Client: Which surface of the target does this nanobody cover?

Consultant: A helix, the loop after it and the neighbouring strand of a bacterial HMA domain-containing protein. All structures and outcomes here are computed predictions, not measurements.

Client: The target sequence is METHYKVSGMKCGGCVAKATEALSKLPGFVEARFDLAAKSALVKGSVGPQAVIRALRGAGYPAEWDGD

The starting nanobody is QVQLQESGGGLVQAGGSLRLSCTTSGFTSSIDIISWFRQAPGEEREFVGAIRWRDGSTYYADSVKGRFTISRDNAKNTFYLQMNSLKTEDTAVYYCAAHVRSRDSSGNIRIRAYWGQGTQVTVSS

Co-folded model of the target and the binder:
Amino acid sequence: METHYKVSGMKCGGCVAKATEALSKLPGFVEARFDLAAKSALVKGSVGPQAVIRALRGAGYPAEWDGD
Amino acid sequence: QVQLQESGGGLVQAGGSLRLSCTTSGFTSSIDIISWFRQAPGEEREFVGAIRWRDGSTYYADSVKGRFTISRDNAKNTFYLQMNSLKTEDTAVYYCAAHVRSRDSSGNIRIRAYWGQGTQVTVSS
């Protein structure tokens, strides 16, 4: 399963460490790809959009599901 | 080529202890986090705890805090889940996972999880 998000607050690659910790708790997580210029993320795995948004928000990265 | 293998599962009585191992091989870049999960029959897989590669610091789910300890060997190839004061509710298949950060061919940031096959832990009363 592959879902796409708009992600605010990401300013540099080092900030992704907090996201890595938040995503490390998601039991179905497989892969995330972050495009810092586009302020977007693509997430693969058996993870629901609400769980991804909650994890990223908890890491300080407000996110919204991009509807696909 | 990248592999994680869990071992050390088995049958143990309530109140007992068991240590699981997660052996890593084939990783070319630094692992950021090794995590442990478990899945009981009919339940969703749940987070148990994790160890940060860089400094060895740990964090745990509330349900196991104080009873389970994660550590690693000196070579940093094997990671342990020490489970003490086991309860029947701890019965599950236990999985380790490795989370690796890298850049893809377009220069975008990638976080990828690699999962082991699991090892069964059964806690009897």

Consultant: Numbering is sequential along each chain. Mutations are always in the binder, and their contact partners in the target. Each trial modifies the best design so far, the template.

Client: In CDR3, H99 touches target S24 and F29, R110 pairs with E31, and A113 meets F29 and V30. Would you expect H99S, R110Y and A113Y to destabilise the complex?

Consultant: Yes, likely severely. No reliable binding arrangement emerges, so contacts cannot explain why.

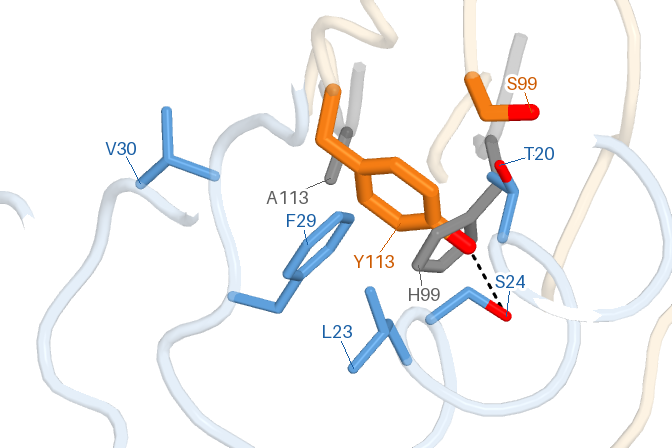
A113Y and H99S near target S24, F29 and V30, with old side chains gray, new ones orange and target residues blue. Here and below, any dashes link polar atoms that lie close in one sampled model; only those that persist from model to model count as bonds in the text.

Client: Y59 in CDR2 touches target S24 and K25. In CDR3, D104 pairs with R33, while I111 lies against V16, F29 and F34. Is Y59R, H99V, D104N and I111V better, worse or the same?

Consultant: Predicted worse. R59 puts positive charge beside target K25, the R33 salt bridge disappears, and both valines pack less. Any of these could contribute.

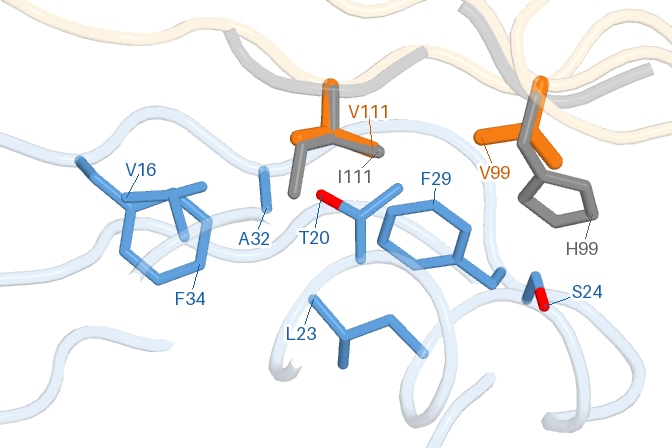
I111V and H99V near target T20, S24, F29 and F34.

Client: D32 in CDR1 touches target T20, and N108 in CDR3 meets F34 and D35. Does binding drop with D32Y, H99Q and N108K?

Consultant: Yes, predicted binding falls steeply. The binder's placement is too uncertain to suggest a cause.

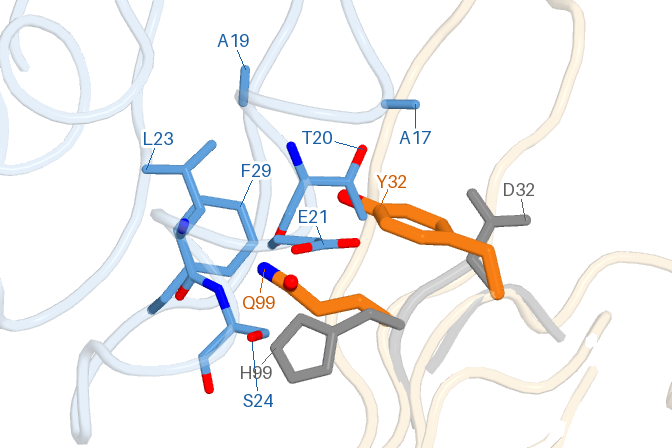
H99Q and D32Y overlaid on the template's pose, near target T20, E21 and S24.

Client: A113 also makes a backbone hydrogen bond with target V30. Would D32E, R110V and A113K destabilise the complex?

Consultant: No, it is likely stabilised, and this becomes the template. K113 keeps that bond and adds hydrogen bonds to the target backbone at L26, P27 and F29, plausibly because lysine's long amine-tipped chain suits exposed carbonyls. V110 rests on target E31 and R33, binder R112 now pairs with E31, and E32 only grazes A17. No single mutation can take the credit.

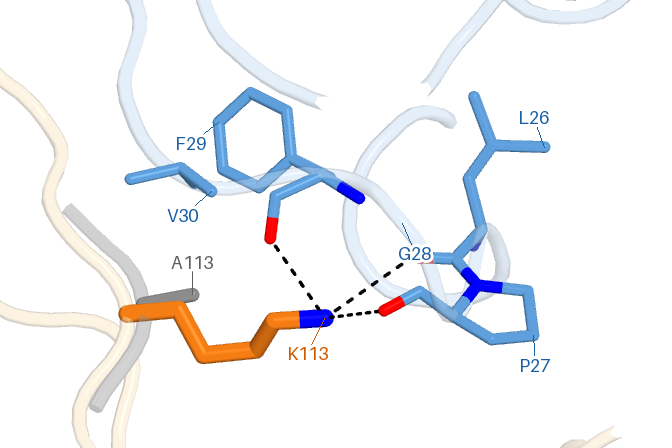
A113K beside target L26, P27, F29 and V30.

Client: I33 in CDR1 rests on target T20 and E21. How does E32W, I33L and I111S compare with the template?

Consultant: Predicted binding is worse. W32 reaches target T20 and E21, but L33 leaves them. S111 keeps its backbone bond to A32 while losing V16, F29 and F34, probably being too small and polar for that hydrophobic patch.

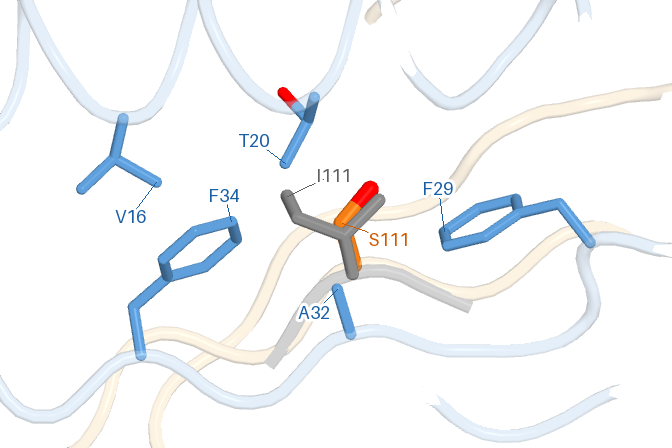
I111S among target V16, T20, F29 and F34.

Client: R112 in CDR3 has that salt bridge to target E31. Does binding fall after I33Y, N108S and R112K?

Consultant: Yes, sharply, in the prediction. Y33 gains a hydrogen bond to target E21, but S108 and K112 only skim the strand. Losing the salt bridge may outweigh the gain.

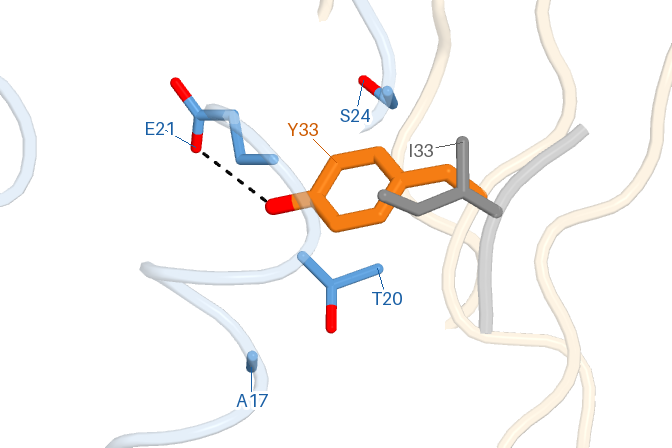
I33Y near target T20 and E21.

Client: In CDR3, I109 touches target V16 and L36, while V100 has no lasting contact. Would H99I, V100T, I109Y and I111V destabilise the complex?

Consultant: No, it is likely stabilised, and all four enter the template. Y109 spreads across target G13, V16, F34 and L36, keeping the backbone bond to F34, so broader aromatic packing may help. I99 touches S24, V111 retains T20, F29 and F34, and T100 has no steady partner. Binder R101 and K113 gain hydrogen bonds to the G13 and S24 backbones respectively, though some other contacts lapse.

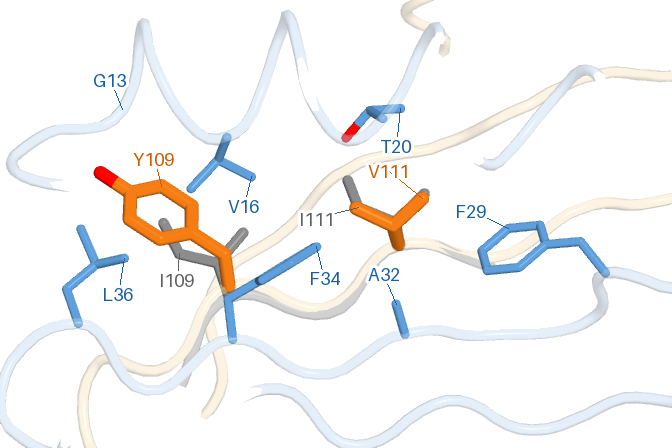
I111V and I109Y near target G13, V16, F29, F34 and L36.

Client: R101 in CDR3 now touches target G13 and V16, N108 meets D35, and K113 holds the loop. Is R101Y, N108R and K113V better or worse?

Consultant: Worse, by prediction. Y101 and V113 keep some packing but lose the side-chain hydrogen bonds to the target backbone, a plausible cost. R108 also approaches the like-charged target R33.

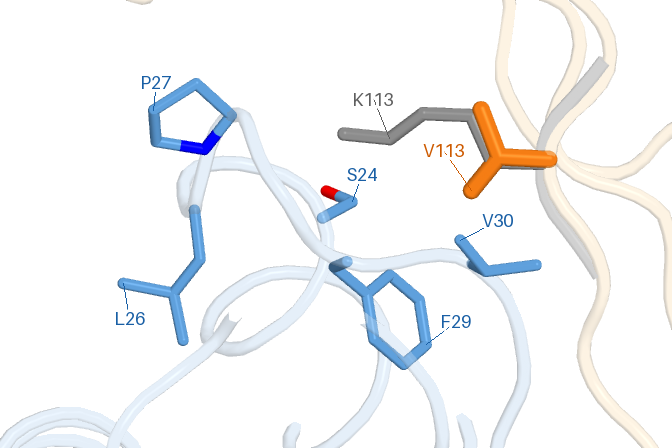
K113V beside target S24, L26, F29 and V30.

Client: In CDR2, R52 pairs with target E21 and Y59 leans on K25. Does binding go down with R52K, Y59Q and Y109D?

Consultant: Yes, it is expected to. K52 preserves the salt bridge and Q59 hydrogen-bonds to K25, but D109 packs only against V16. Aspartate seems ill suited to this nonpolar surface.

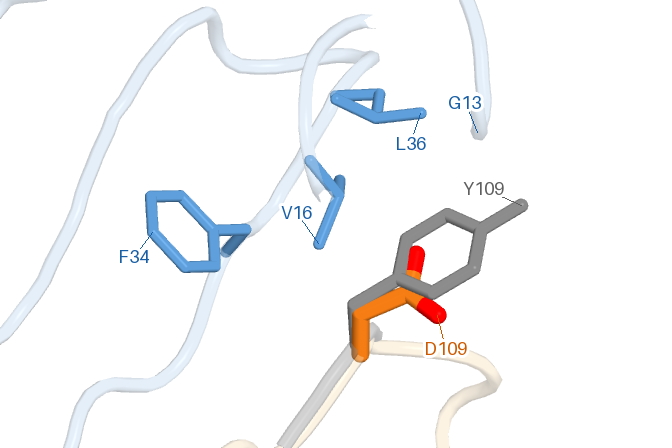
Y109D near target G13, V16, F34 and L36.

Client: Y109 spans that surface, and R101 shares target V16. Would Y59N, R101L and Y109L destabilise the complex?

Consultant: Yes, probably. N59 hydrogen-bonds to target E21 and K25, but L101 loses the G13 bond and L109 stops packing against F34. Hydrophobicity alone may not suffice.

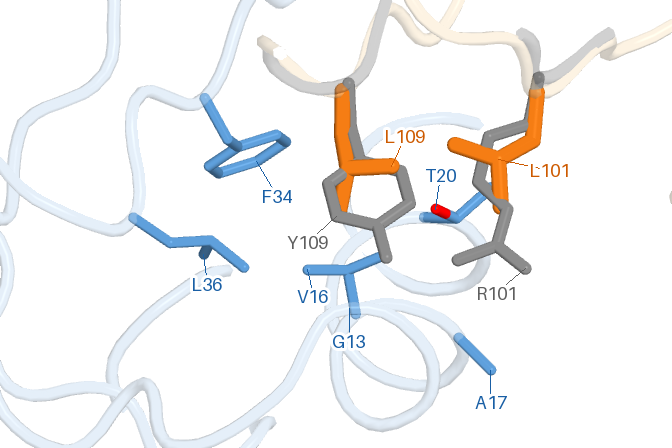
Y109L and R101L near target G13, V16 and F34.

Client: N108, R112 and K113 line the target from D35 back to S24. How does N108S, R112P and K113S fare?

Consultant: Far worse in the prediction, with no dependable pose. Proline might distort CDR3 where it pairs with the strand, but that is conjecture.

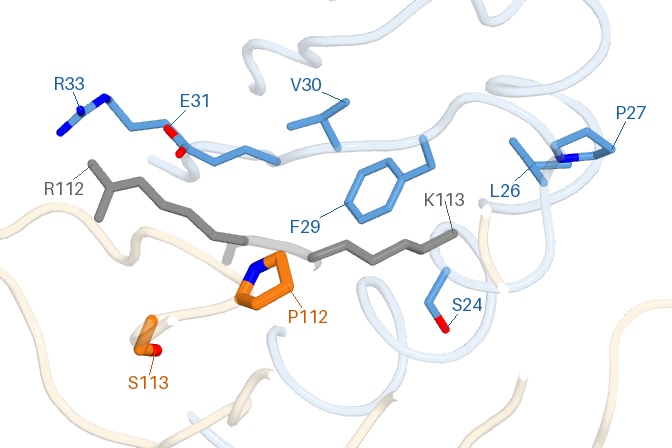
R112P and K113S near target F29, V30 and E31.

Client: I33 touches target E21, I99 touches S24, and V111 sits against F29 and F34. Does binding decline with I33N, I99D, V111N and K113H?

Consultant: Yes, modelled binding drops greatly, leaving no trustworthy contacts to inspect. Making three hydrophobic side chains polar could be responsible.

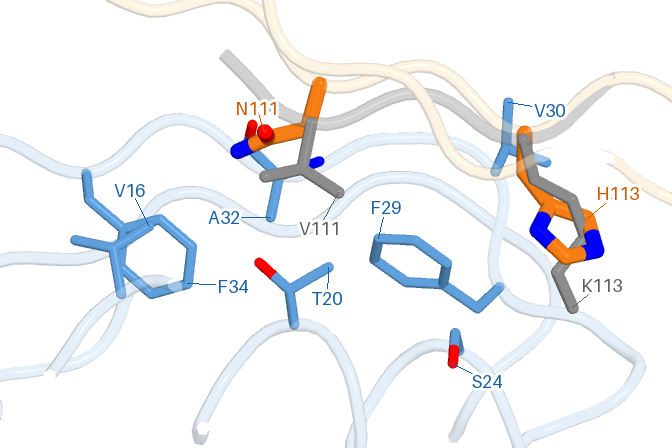
V111N and K113H overlaid on the template's pose, near target F29, V30 and F34.

Client: D104 still pairs with target R33. Would Y59A, I99D, D104K and Y109R destabilise the complex?

Consultant: Yes, likely by a lot, and no clear docking emerges. K104 might repel target R33, and charges at 99 and 109 might spoil packing.

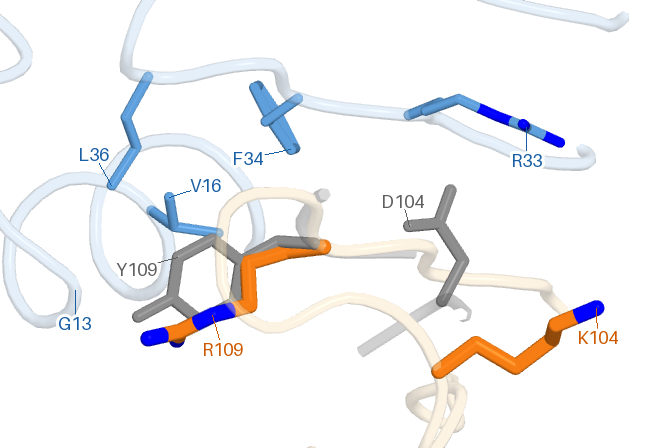
Y109R and D104K near target V16, R33 and F34.

Client: E32 grazes target A17, while K113 bonds to the S24 and L26 backbones. Is E32M, Y59N, Y109L and K113N better, worse or the same?

Consultant: Predicted much worse. M32 has no stable contact, N59 bonds to target K25, and L109 loses packing against F34 and L36. N113 bonds to the F29 backbone instead of S24 and L26, perhaps lacking lysine's reach.

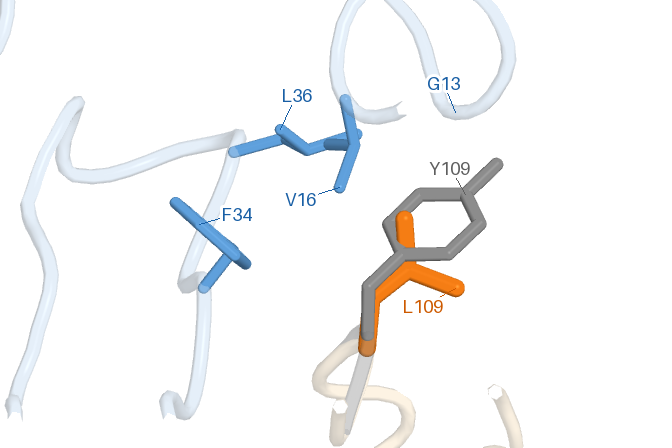
Y109L near target G13, V16, F34 and L36.

Client: I33, Y59 and I99 meet the target helix at E21, K25 and S24. Does binding weaken with I33H, Y59H and I99L?

Consultant: Yes, the predicted loss is large. H33 hydrogen-bonds to S24 and L99 touches T20 and S24, but H59 scarcely reaches the helix. Binder R101 loses its G13 bond and Y109 its F34 packing, suggesting that CDR3 shifts.

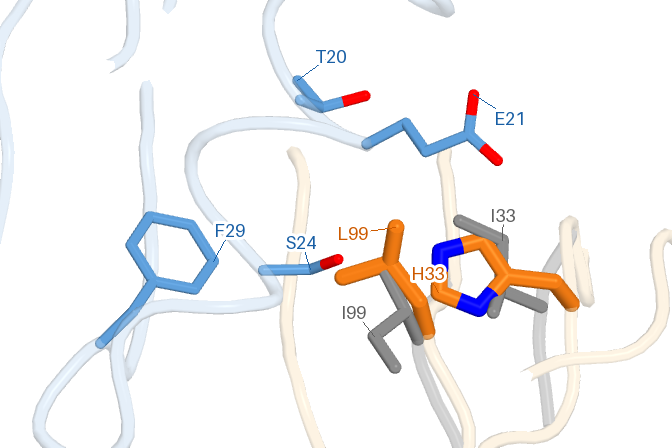
I99L and I33H near target T20, E21 and S24.

Client: With E32 by target A17, D104 on R33 and Y109 over V16, would E32W, D104Y and Y109W destabilise the complex?

Consultant: Yes, that is likely. W32 rests on A17, W109 keeps tyrosine's partners, and binder G107 gains a backbone bond to L36. Y104 merely brushes R33, so the lost salt bridge is a reasonable suspect.

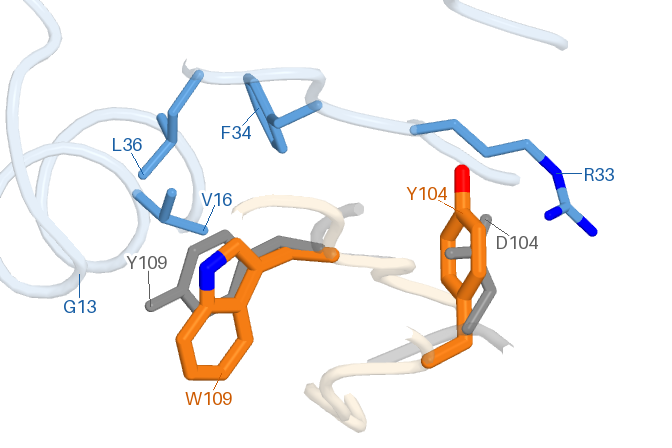
Y109W and D104Y near target V16, R33, F34 and L36.

Client: R101 bonds to target G13, and R112 pairs with E31. How does Y59Q, R101W, N108R and R112H compare?

Consultant: Far worse, as modelled. W101 covers target G13, V16 and A17, R108 touches F34 and D35, and Q59 bonds to K25. However, the G13 bond goes and H112 offers E31 only a hydrogen bond. Extra packing apparently fails to compensate.

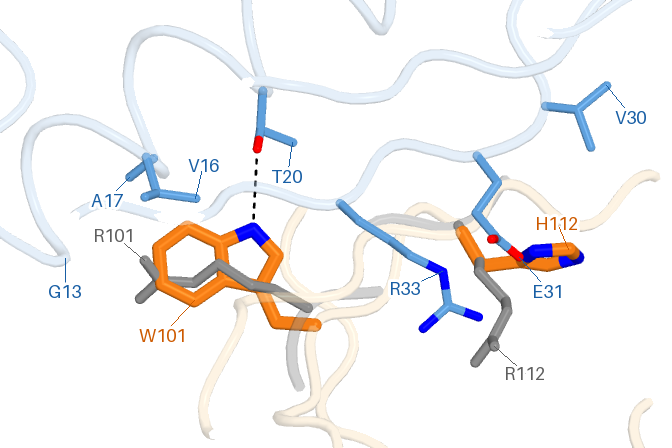
R101W and R112H near target G13, V16, A17 and E31.

Client: Which design is best overall?

Consultant: The predictions favor the one carrying D32E, H99I, V100T, I109Y, R110V, I111V and A113K, whose interface is confidently modelled: QVQLQESGGGLVQAGGSLRLSCTTSGFTSSIEIISWFRQAPGEEREFVGAIRWRDGSTYYADSVKGRFTISRDNAKNTFYLQMNSLKTEDTAVYYCAAITRSRDSSGNYVVRKYWGQGTQVTVSS

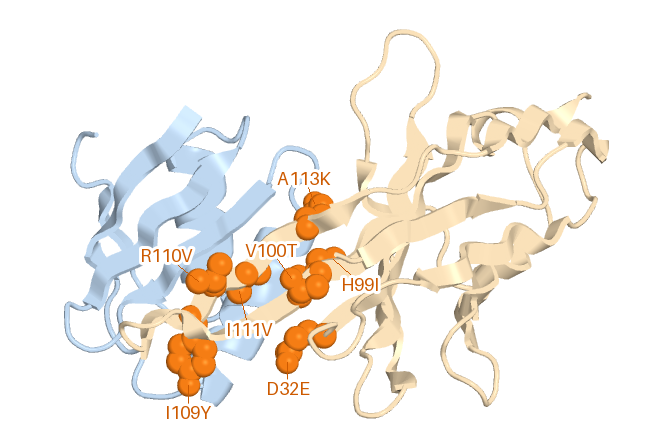
The final complex, with the target pale blue, the binder pale orange and side chains that differ from the start as orange spheres.

Client: What does this target want from a binder?

Consultant: The predictions favor a CDR3 running along the target strand, with backbone bonds from binder 109, 111 and 113 to F34, A32 and V30. They favor an aromatic at 109, a branched hydrophobic residue at 111, and lysine at 113 reaching the target backbone. Binder R52, D104 and R112 complement the charges of target E21, R33 and E31, while binder I33, Y59, I99 and framework F37 and F47 cover the helix.

Because the mutations come in groups, each preference is an inference. The predictions argue against small polar or charged residues at 109 and 111, shortening K113, giving up the salt bridges at 104 and 112, and adding positive charge beside target K25 or R33.